Changing a minibinder against RecX, residue by residue

The target is the regulatory protein RecX from Geosporobacter.

Target sequence: MEEFQEAYGKALNYLSYRSRTESEMTRYLIGKEYSEEVIRKVIERLIELNYLNDYEYARRYIEITGENKALSSDMIKIHLKQKGIPSEVIKDALNALEVDELEHCIRLLKKKVKENEYLSDNQQRIKLKSYLFRKGFRMEVIHKAIDLLHKEFSKG

Starting binder sequence: SRRRRRQHKQRQVNIDIDLLFWRLSRRRARAKRRGDGREVRKVERMHRFAKRVVAGILVTIEPNPSDRVLSAAQRILRSLIRMVAD

This is the structural model for those sequences.
Amino acid sequence: MEEFQEAYGKALNYLSYRSRTESEMTRYLIGKEYSEEVIRKVIERLIELNYLNDYEYARRYIEITGENKALSSDMIKIHLKQKGIPSEVIKDALNALEVDELEHCIRLLKKKVKENEYLSDNQQRIKLKSYLFRKGFRMEVIHKAIDLLHKEFSKG
Amino acid sequence: SRRRRRQHKQRQVNIDIDLLFWRLSRRRARAKRRGDGREVRKVERMHRFAKRVVAGILVTIEPNPSDRVLSAAQRILRSLIRMVAD
Repeated sequence: MEEFQEAYGKALNYLSYRSRTESEMTRYLIGKEYSEEVIRKVIERLIELNYLNDYEYARRYIEITGENKALSSDMIKIHLKQKGIPSEVIKDALNALEVDELEHCIRLLKKKVKENEYLSDNQQRIKLKSYLFRKGFRMEVIHKAIDLLHKEFSKG
Repeated sequence: SRRRRRQHKQRQVNIDIDLLFWRLSRRRARAKRRGDGREVRKVERMHRFAKRVVAGILVTIEPNPSDRVLSAAQRILRSLIRMVAD
């Protein structure tokens, strides 16, 4: 089957650059104008070979990108939904992993304090809280992170 | 998660192996369609070489490959993929 073989090779090449979600691969092959039947067969084959696996994609994203960038759980959900991963698969991946949101929040807070800002006045604290809130952290986590950093500075 | 990183790298190696042999197959088919027997024989030599290299990679990584060994295997495979594209 010439169309299948061509589409399969294009898919393998696309995967060689990086992991892809099922949605990303489907859009890619649609953009190459392969028939729906051929696309379905290619996707099915890639899933059988475990070259496409949305659950493993989500887990890897959480374990690597989520940890490296100190992402909140909400930001992780937003990013993975944008990649076309079903909400149930995202939920399963997050439940299987224990994201330490407080540690992530403290890490981002410390980086911001080192670069530009001190926790020396109320205006700086408000600015930092707003920044962390925009990163998707819940206010209770933000308050705890700031309180812990303040206690570190207060011990003298 | 070290186990999961190795599983991911292993999957990447497997994809590269399949891509390598897919490219060789397509190059041979193109040469056959245009009647280029010299090119067919060249591709068949490249195929035998690629099989030997891949066999060596698989023996090296078989039971519990390190992330470093898998990355090296991937670099070798990508060099071969580039070679057969020419």

Every structure here is computed rather than measured, and every verdict on binding is a prediction drawn from a modelled interface.

The first candidate makes the binder changes p.Arg5Lys and p.Leu19Ala, and predicted affinity falls far below that of the starting design, which serves as the reference until something beats it. In the reference, Leu19 rests against target Leu12 and Asn13, while Arg5 has no stable partner. The candidate cannot be placed on the target with confidence, so its contacts are unknown. Trimming leucine to a methyl group plausibly removes important packing, though the two changes are not tested separately.

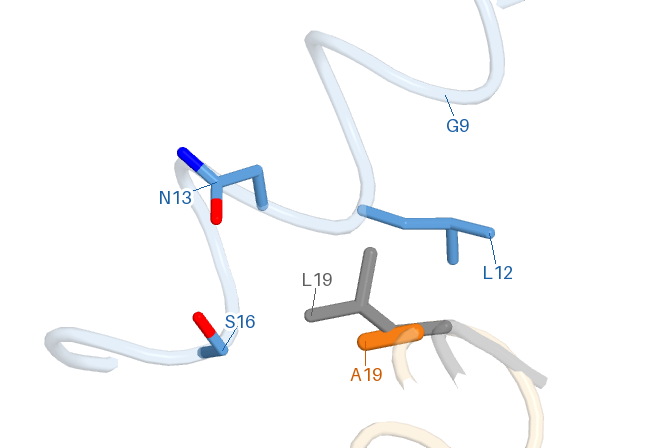
The p.Leu19Ala change near target Gly9, Leu12, Asn13 and Ser16, with the old side chain gray, the new one orange and target residues blue. Here and below, any dashes link polar atoms that lie close in one sampled model; the text follows the consensus of the predictions, so the two can differ.

With p.His8Tyr and p.Arg78Tyr, the prediction is about level, and the reference stays. Tyr8 still lies against target Arg60 but lacks the hydrogen bond that histidine makes to it. Tyr78, on the binder's third helix, gives up arginine's hydrogen bond to the backbone of target Ser16. Meanwhile, binder Gln12 gains one to the backbone of target Leu15. Either the lost bonds matter little or the new one offsets them.

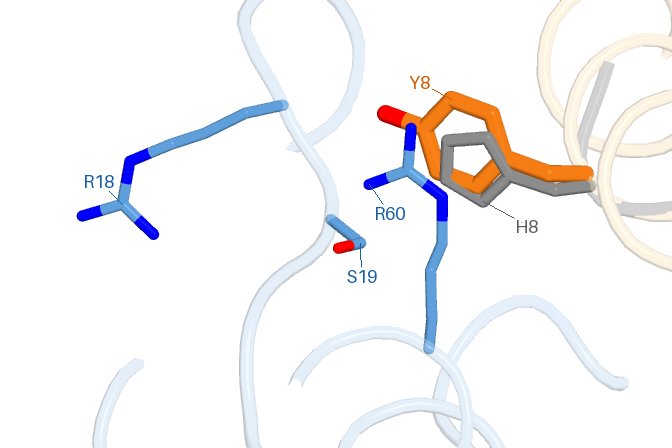
The p.His8Tyr change with target Arg18, Ser19 and Arg60.

A candidate carrying p.Arg4Glu and p.Asp18Leu underperforms by a wide margin in silico. In the reference, binder Arg4 forms a salt bridge with target Glu56 and lies against the like-charged Arg59, while binder Asp18 both touches and hydrogen-bonds to target Tyr51. No reliable binding arrangement emerges for the candidate. Leucine's side chain cannot accept a hydrogen bond, which offers one explanation, but the charge reversal at position 4 could also contribute.

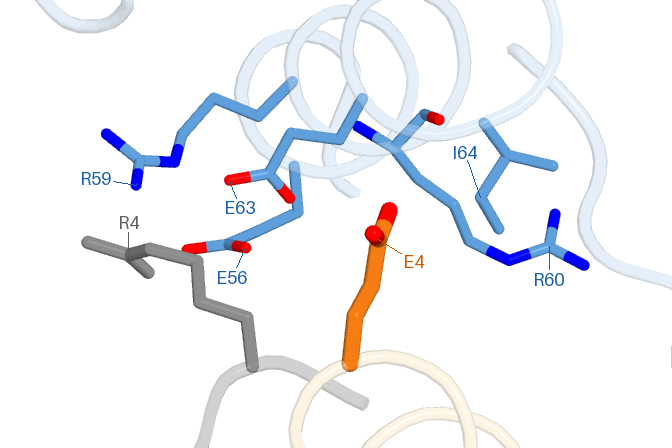
The p.Arg4Glu change among target Glu56, Arg59, Arg60, Glu63 and Ile64.

Pairing p.Asn14Val with p.Asp18Asn puts the design far behind in the prediction. Val14 stays against target Tyr51 but loses the backbone hydrogen bond to it, and Asn18 only grazes target Tyr8, Leu12 and Tyr51. Binder Arg11 also leaves Tyr51, and binder Trp22 loses its bond to the backbone of target Gln5. New packing by binder Arg4 and Trp22 does not make up the difference. Asparagine is about the size of aspartate, so the charged carboxylate, a stronger acceptor, may be what holds the tyrosine, although valine may share the blame.

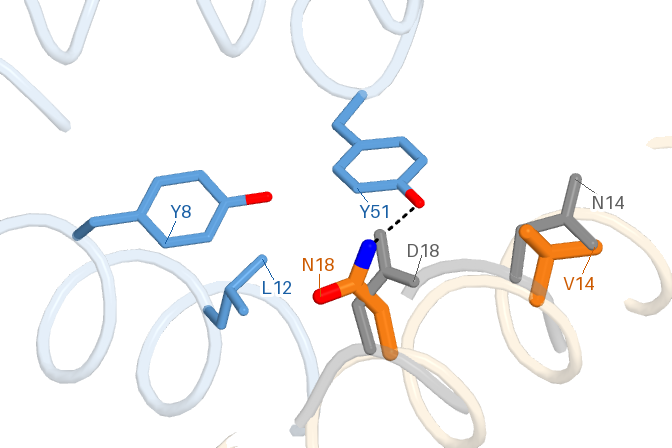
The p.Asp18Asn and p.Asn14Val changes beside target Tyr8, Leu12 and Tyr51.

Next come p.Ile15Val and p.Asp16Asn, which leave predicted affinity about where it is and are not kept. Valine, one carbon smaller than isoleucine, still meets target Leu15 and Tyr51, and position 16 only brushes target Ser16 with either side chain. Binder Gln12 gains its bond to the backbone of target Leu15, while binder His8 loses its bond to target Arg60. Position 15 seems to tolerate a slightly smaller branched hydrophobic residue.

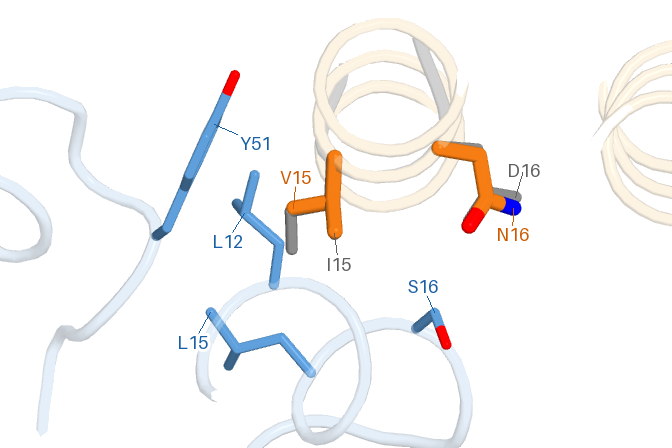
The p.Ile15Val and p.Asp16Asn changes with target Leu12, Leu15, Ser16 and Tyr51.

The combination of p.Arg4Asp and p.Arg23Ser roughly ties with the reference in silico and does not replace it. Asp4 trades the salt bridge with target Glu56 for one with target Arg59, at the price of sitting near the negative Glu63. This mixed patch offers either charge both a partner and a repelling neighbour, which suggests that p.Asp18Leu is the larger problem in the earlier pairing with p.Arg4Glu. Ser23 drops the hydrogen bond to target Asn13, and binder Trp22 no longer leans on target Gln5, with no evident net cost.

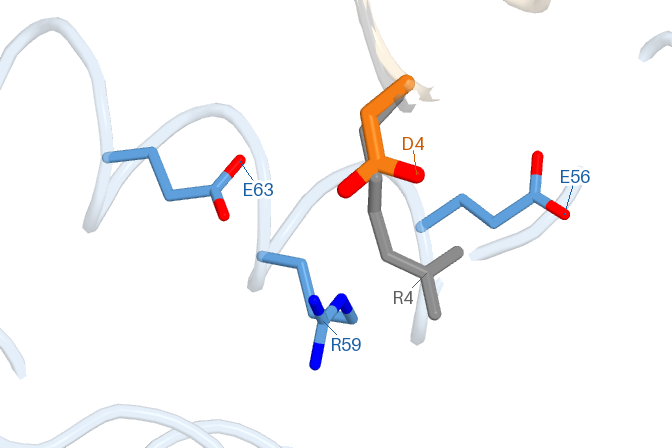
The p.Arg4Asp change near target Glu56, Arg59 and Glu63.

Introducing p.Arg4Tyr and p.Arg5Lys makes no clear difference to the prediction, so the starting design remains the reference. Tyr4 hydrogen-bonds to target Arg59 and lies against it and Glu63, while binder Arg11 takes over the salt bridge with target Glu56. Lys5 reaches target Ile64, where arginine has no lasting contact. These rearrangements appear to balance out, and the tolerance of lysine here points to p.Leu19Ala as the likelier cause of the first candidate's fall.

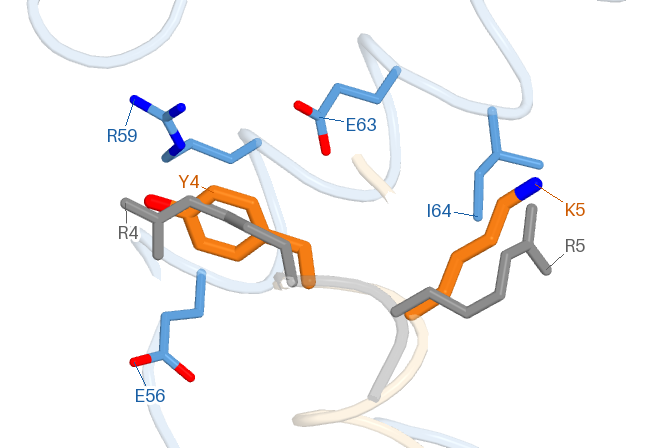
The p.Arg4Tyr and p.Arg5Lys changes with target Glu56, Arg59, Glu63 and Ile64.

When p.Ser1Arg accompanies p.Leu19Met, predicted affinity falls. Position 1 hardly reaches target Glu63 in either form, and Met19 meets the same target residues as leucine, Leu12 and Asn13. Binder His8 loses its bond to target Arg60, but level candidates lose it too, so the contacts do not really explain the result. Flexible methionine may simply fit this spot less well than branched leucine.

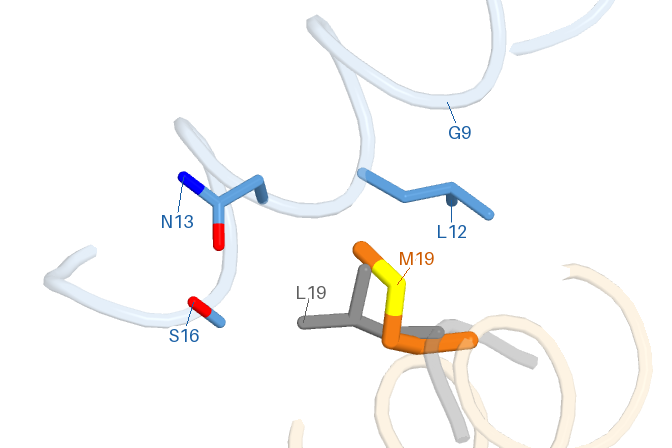
The p.Leu19Met change facing target Gly9, Leu12, Asn13 and Ser16.

The candidate with p.Arg11Tyr and p.Leu19Arg comes out far behind in the prediction. Tyr11 keeps the contact with target Tyr51, adds a hydrogen bond to its backbone and touches target Ser19, although binder Asn14 stops packing against Tyr51. Arg19 lies along target Leu12 and Ser16 and hydrogen-bonds to Asn13, which leucine only touches. New hydrogen bonds evidently guarantee nothing. Placing a charge against a hydrophobic leucine is probably costly, and all three candidates that replace binder Leu19 underperform, though each carries a second change.

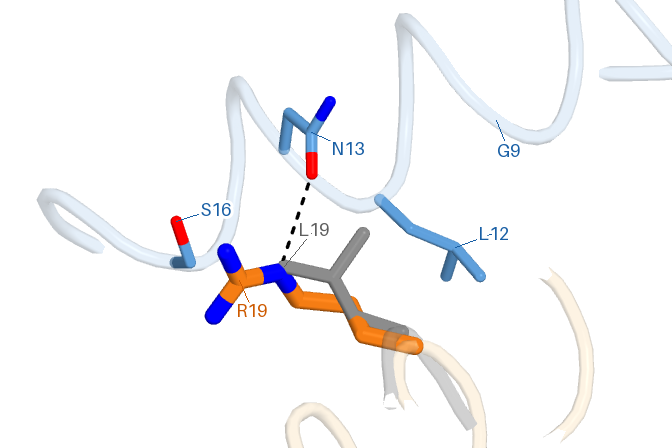
The p.Leu19Arg change with target Gly9, Leu12, Asn13 and Ser16.

With p.Arg5Glu and p.Asp16Gln, predicted affinity rises, and this candidate becomes the reference. Arg5 has no steady partner, whereas Glu5 forms a salt bridge with target Arg60. Gln16, like aspartate, only skims target Ser16. Binder Arg4 gains packing against target Arg60 and Glu63, binder Gln12 bonds to the backbone of target Leu15, and binder His8 loses its bond to Arg60. Offering an acid to a target arginine is the most natural explanation, but the share of each change is not isolated.

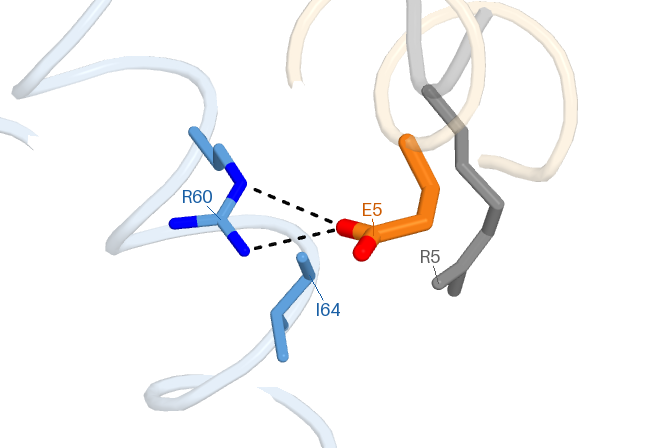
The p.Arg5Glu change beside target Arg60 and Ile64.

Adding p.Glu39Asp and p.Pro63Arg gives a design that outperforms the new reference in silico, and both changes are carried forward. The two positions lie in the binder's second helix and have no stable contact with the target before or after, so direct contacts do not explain the gain. Replacing proline restores a backbone amide hydrogen and might help the binder's fold, but that is conjecture.

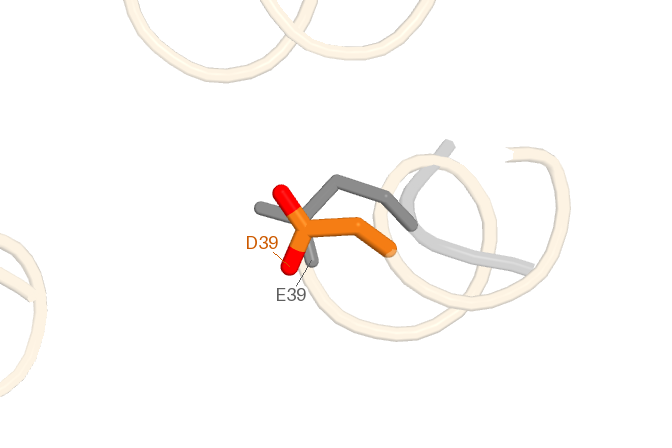
The p.Glu39Asp change, with no target residue near enough to be drawn.

Predicted affinity holds about steady under p.Arg2Ala and p.His47Tyr, and neither is kept. Position 2 in the first helix and position 47 in the second do not engage the target with their old or new side chains, which fits the lack of effect.

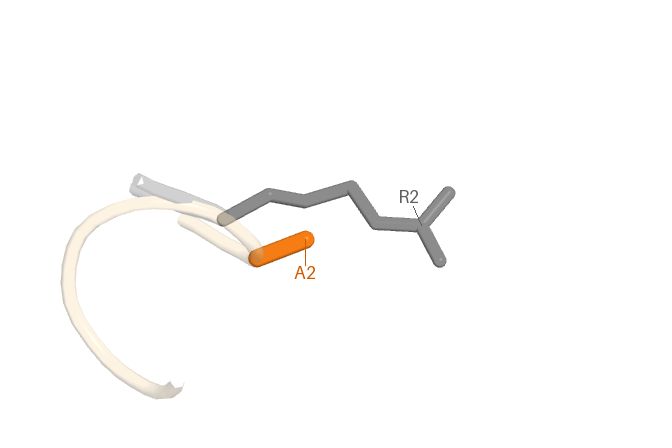
The p.Arg2Ala change, with no target residue within drawing range.

A candidate bearing p.Asn14Asp and p.Phe49Arg underperforms in silico. Asp14 still touches target Tyr51 but loses the backbone hydrogen bond, as Val14 does, and binder Ile15 loses the contact it makes with target Leu12 in the reference. Both replacements of Asn14 may therefore disturb how the helix sits at Tyr51. Position 49, in the second helix, has no steady target contact either way, though exchanging an aromatic ring for a charge could unsettle the binder itself.

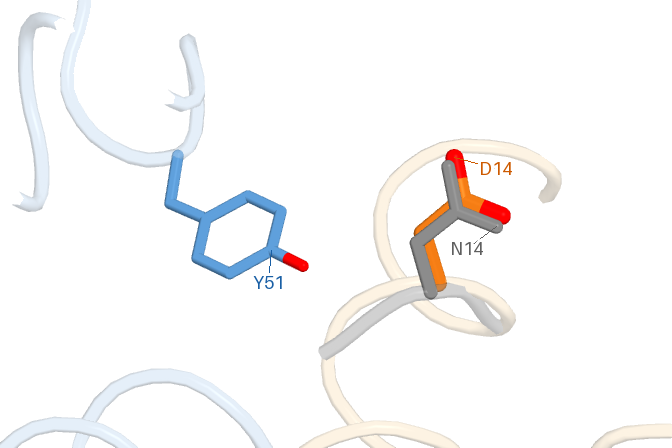
The p.Asn14Asp change next to target Tyr51.

Together, p.Ser1Lys and p.Gln12Pro lower predicted affinity. In the reference, Gln12 hydrogen-bonds to the backbone of target Leu15 and Ser16. Proline makes neither bond, and Lys1 loses serine's faint touch on target Glu63. Binder Arg4 also loses a salt bridge with Glu63, and binder Ile15 leaves target Leu12. Binder His8 switches its hydrogen bond from target Ser19 to Arg60, and binder Arg11 settles against target Asn50. Such widespread shifts are consistent with proline distorting the main binding helix.

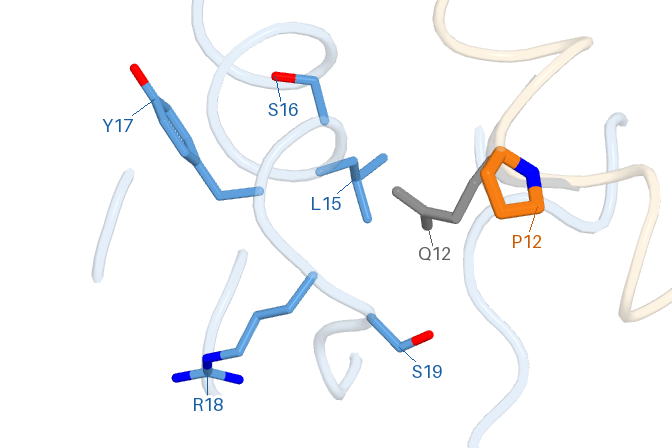
The p.Gln12Pro change alongside target Leu15, Ser16, Tyr17, Arg18 and Ser19.

The changes p.Ser25Arg and p.Arg38Ala come out about even in the prediction, leaving the reference in place. One adds a positive charge to the first helix and the other removes one from the second, and neither position holds on to the target before or after.

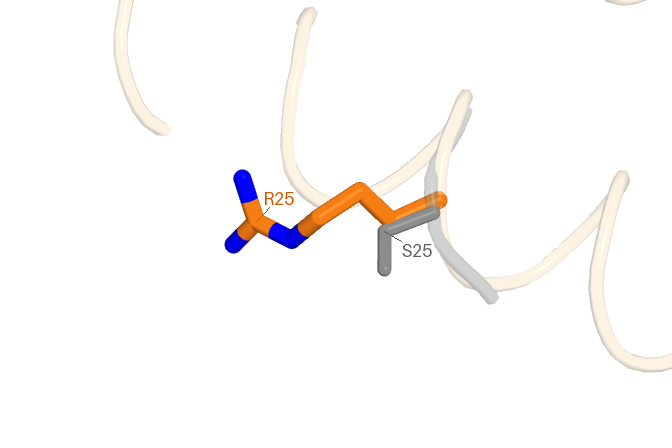
The p.Ser25Arg change, with no target residue close enough to show.

With p.Gln10Arg and p.Met83Glu, the design performs much like the reference in silico and is set aside. These positions, in the first and third helices, lack steady target contacts in both forms, so the new charges presumably find nothing on RecX to pair with.

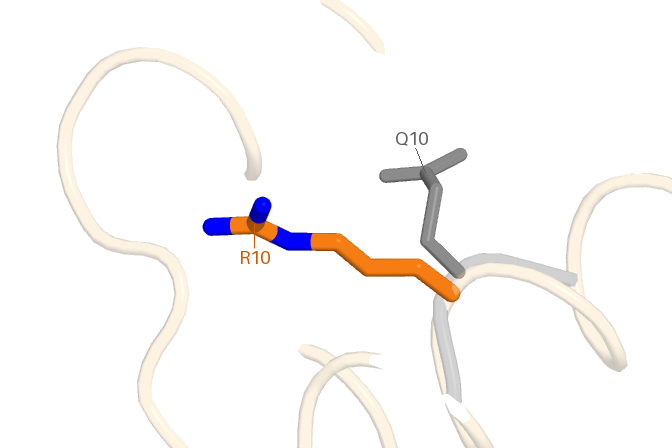
The p.Gln10Arg change, too far from the target for any of its residues to be drawn.

The best design overall carries p.Arg5Glu, p.Asp16Gln, p.Glu39Asp and p.Pro63Arg. It comes out far ahead of the start in the prediction, and its interface is modelled with confidence.

Final binder sequence: SRRRERQHKQRQVNIQIDLLFWRLSRRRARAKRRGDGRDVRKVERMHRFAKRVVAGILVTIERNPSDRVLSAAQRILRSLIRMVAD

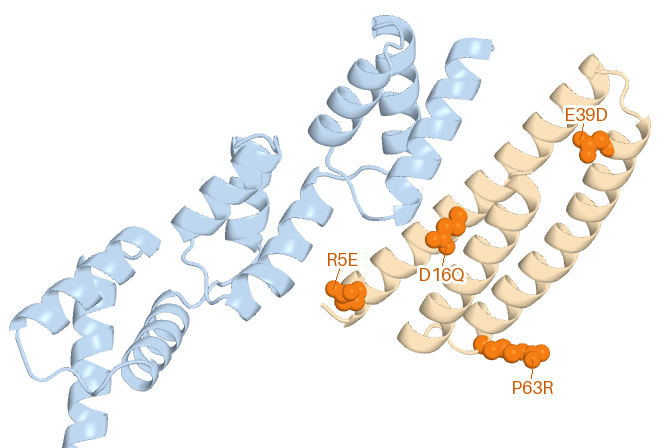
The whole final complex, with the target pale blue, the binder pale orange and the side chains that differ from the start as orange spheres.

The predictions favor a binder whose first helix carries the interface, centred on target Tyr51 and Leu12. Binder Arg11, Asn14, Ile15 and Asp18 surround Tyr51, and Leu19 covers target Leu12 and Asn13. As far as paired changes can show, this centre prefers asparagine at 14, a branched hydrophobic residue at 15, a hydrogen-bonding carboxylate at 18 and leucine at 19. Nearby, the models favor an acid at 5 for target Arg60 and a helix-compatible hydrogen-bond donor at 12 for the backbone of target Leu15 and Ser16. Binder Trp22, against target Gln5 and Gly9, and binder Arg26, paired with target Glu2, extend the interface but are never varied. Binder positions 4, 8, 23 and 78 appear more forgiving.

The predictions argue against shrinking, lengthening or charging the side chain at binder position 19, giving up the hydrogen bonds to target Tyr51, and placing proline within the binding helix. Changes away from the interface mostly leave predicted affinity level, though the pair at 39 and 63 shows that they can matter.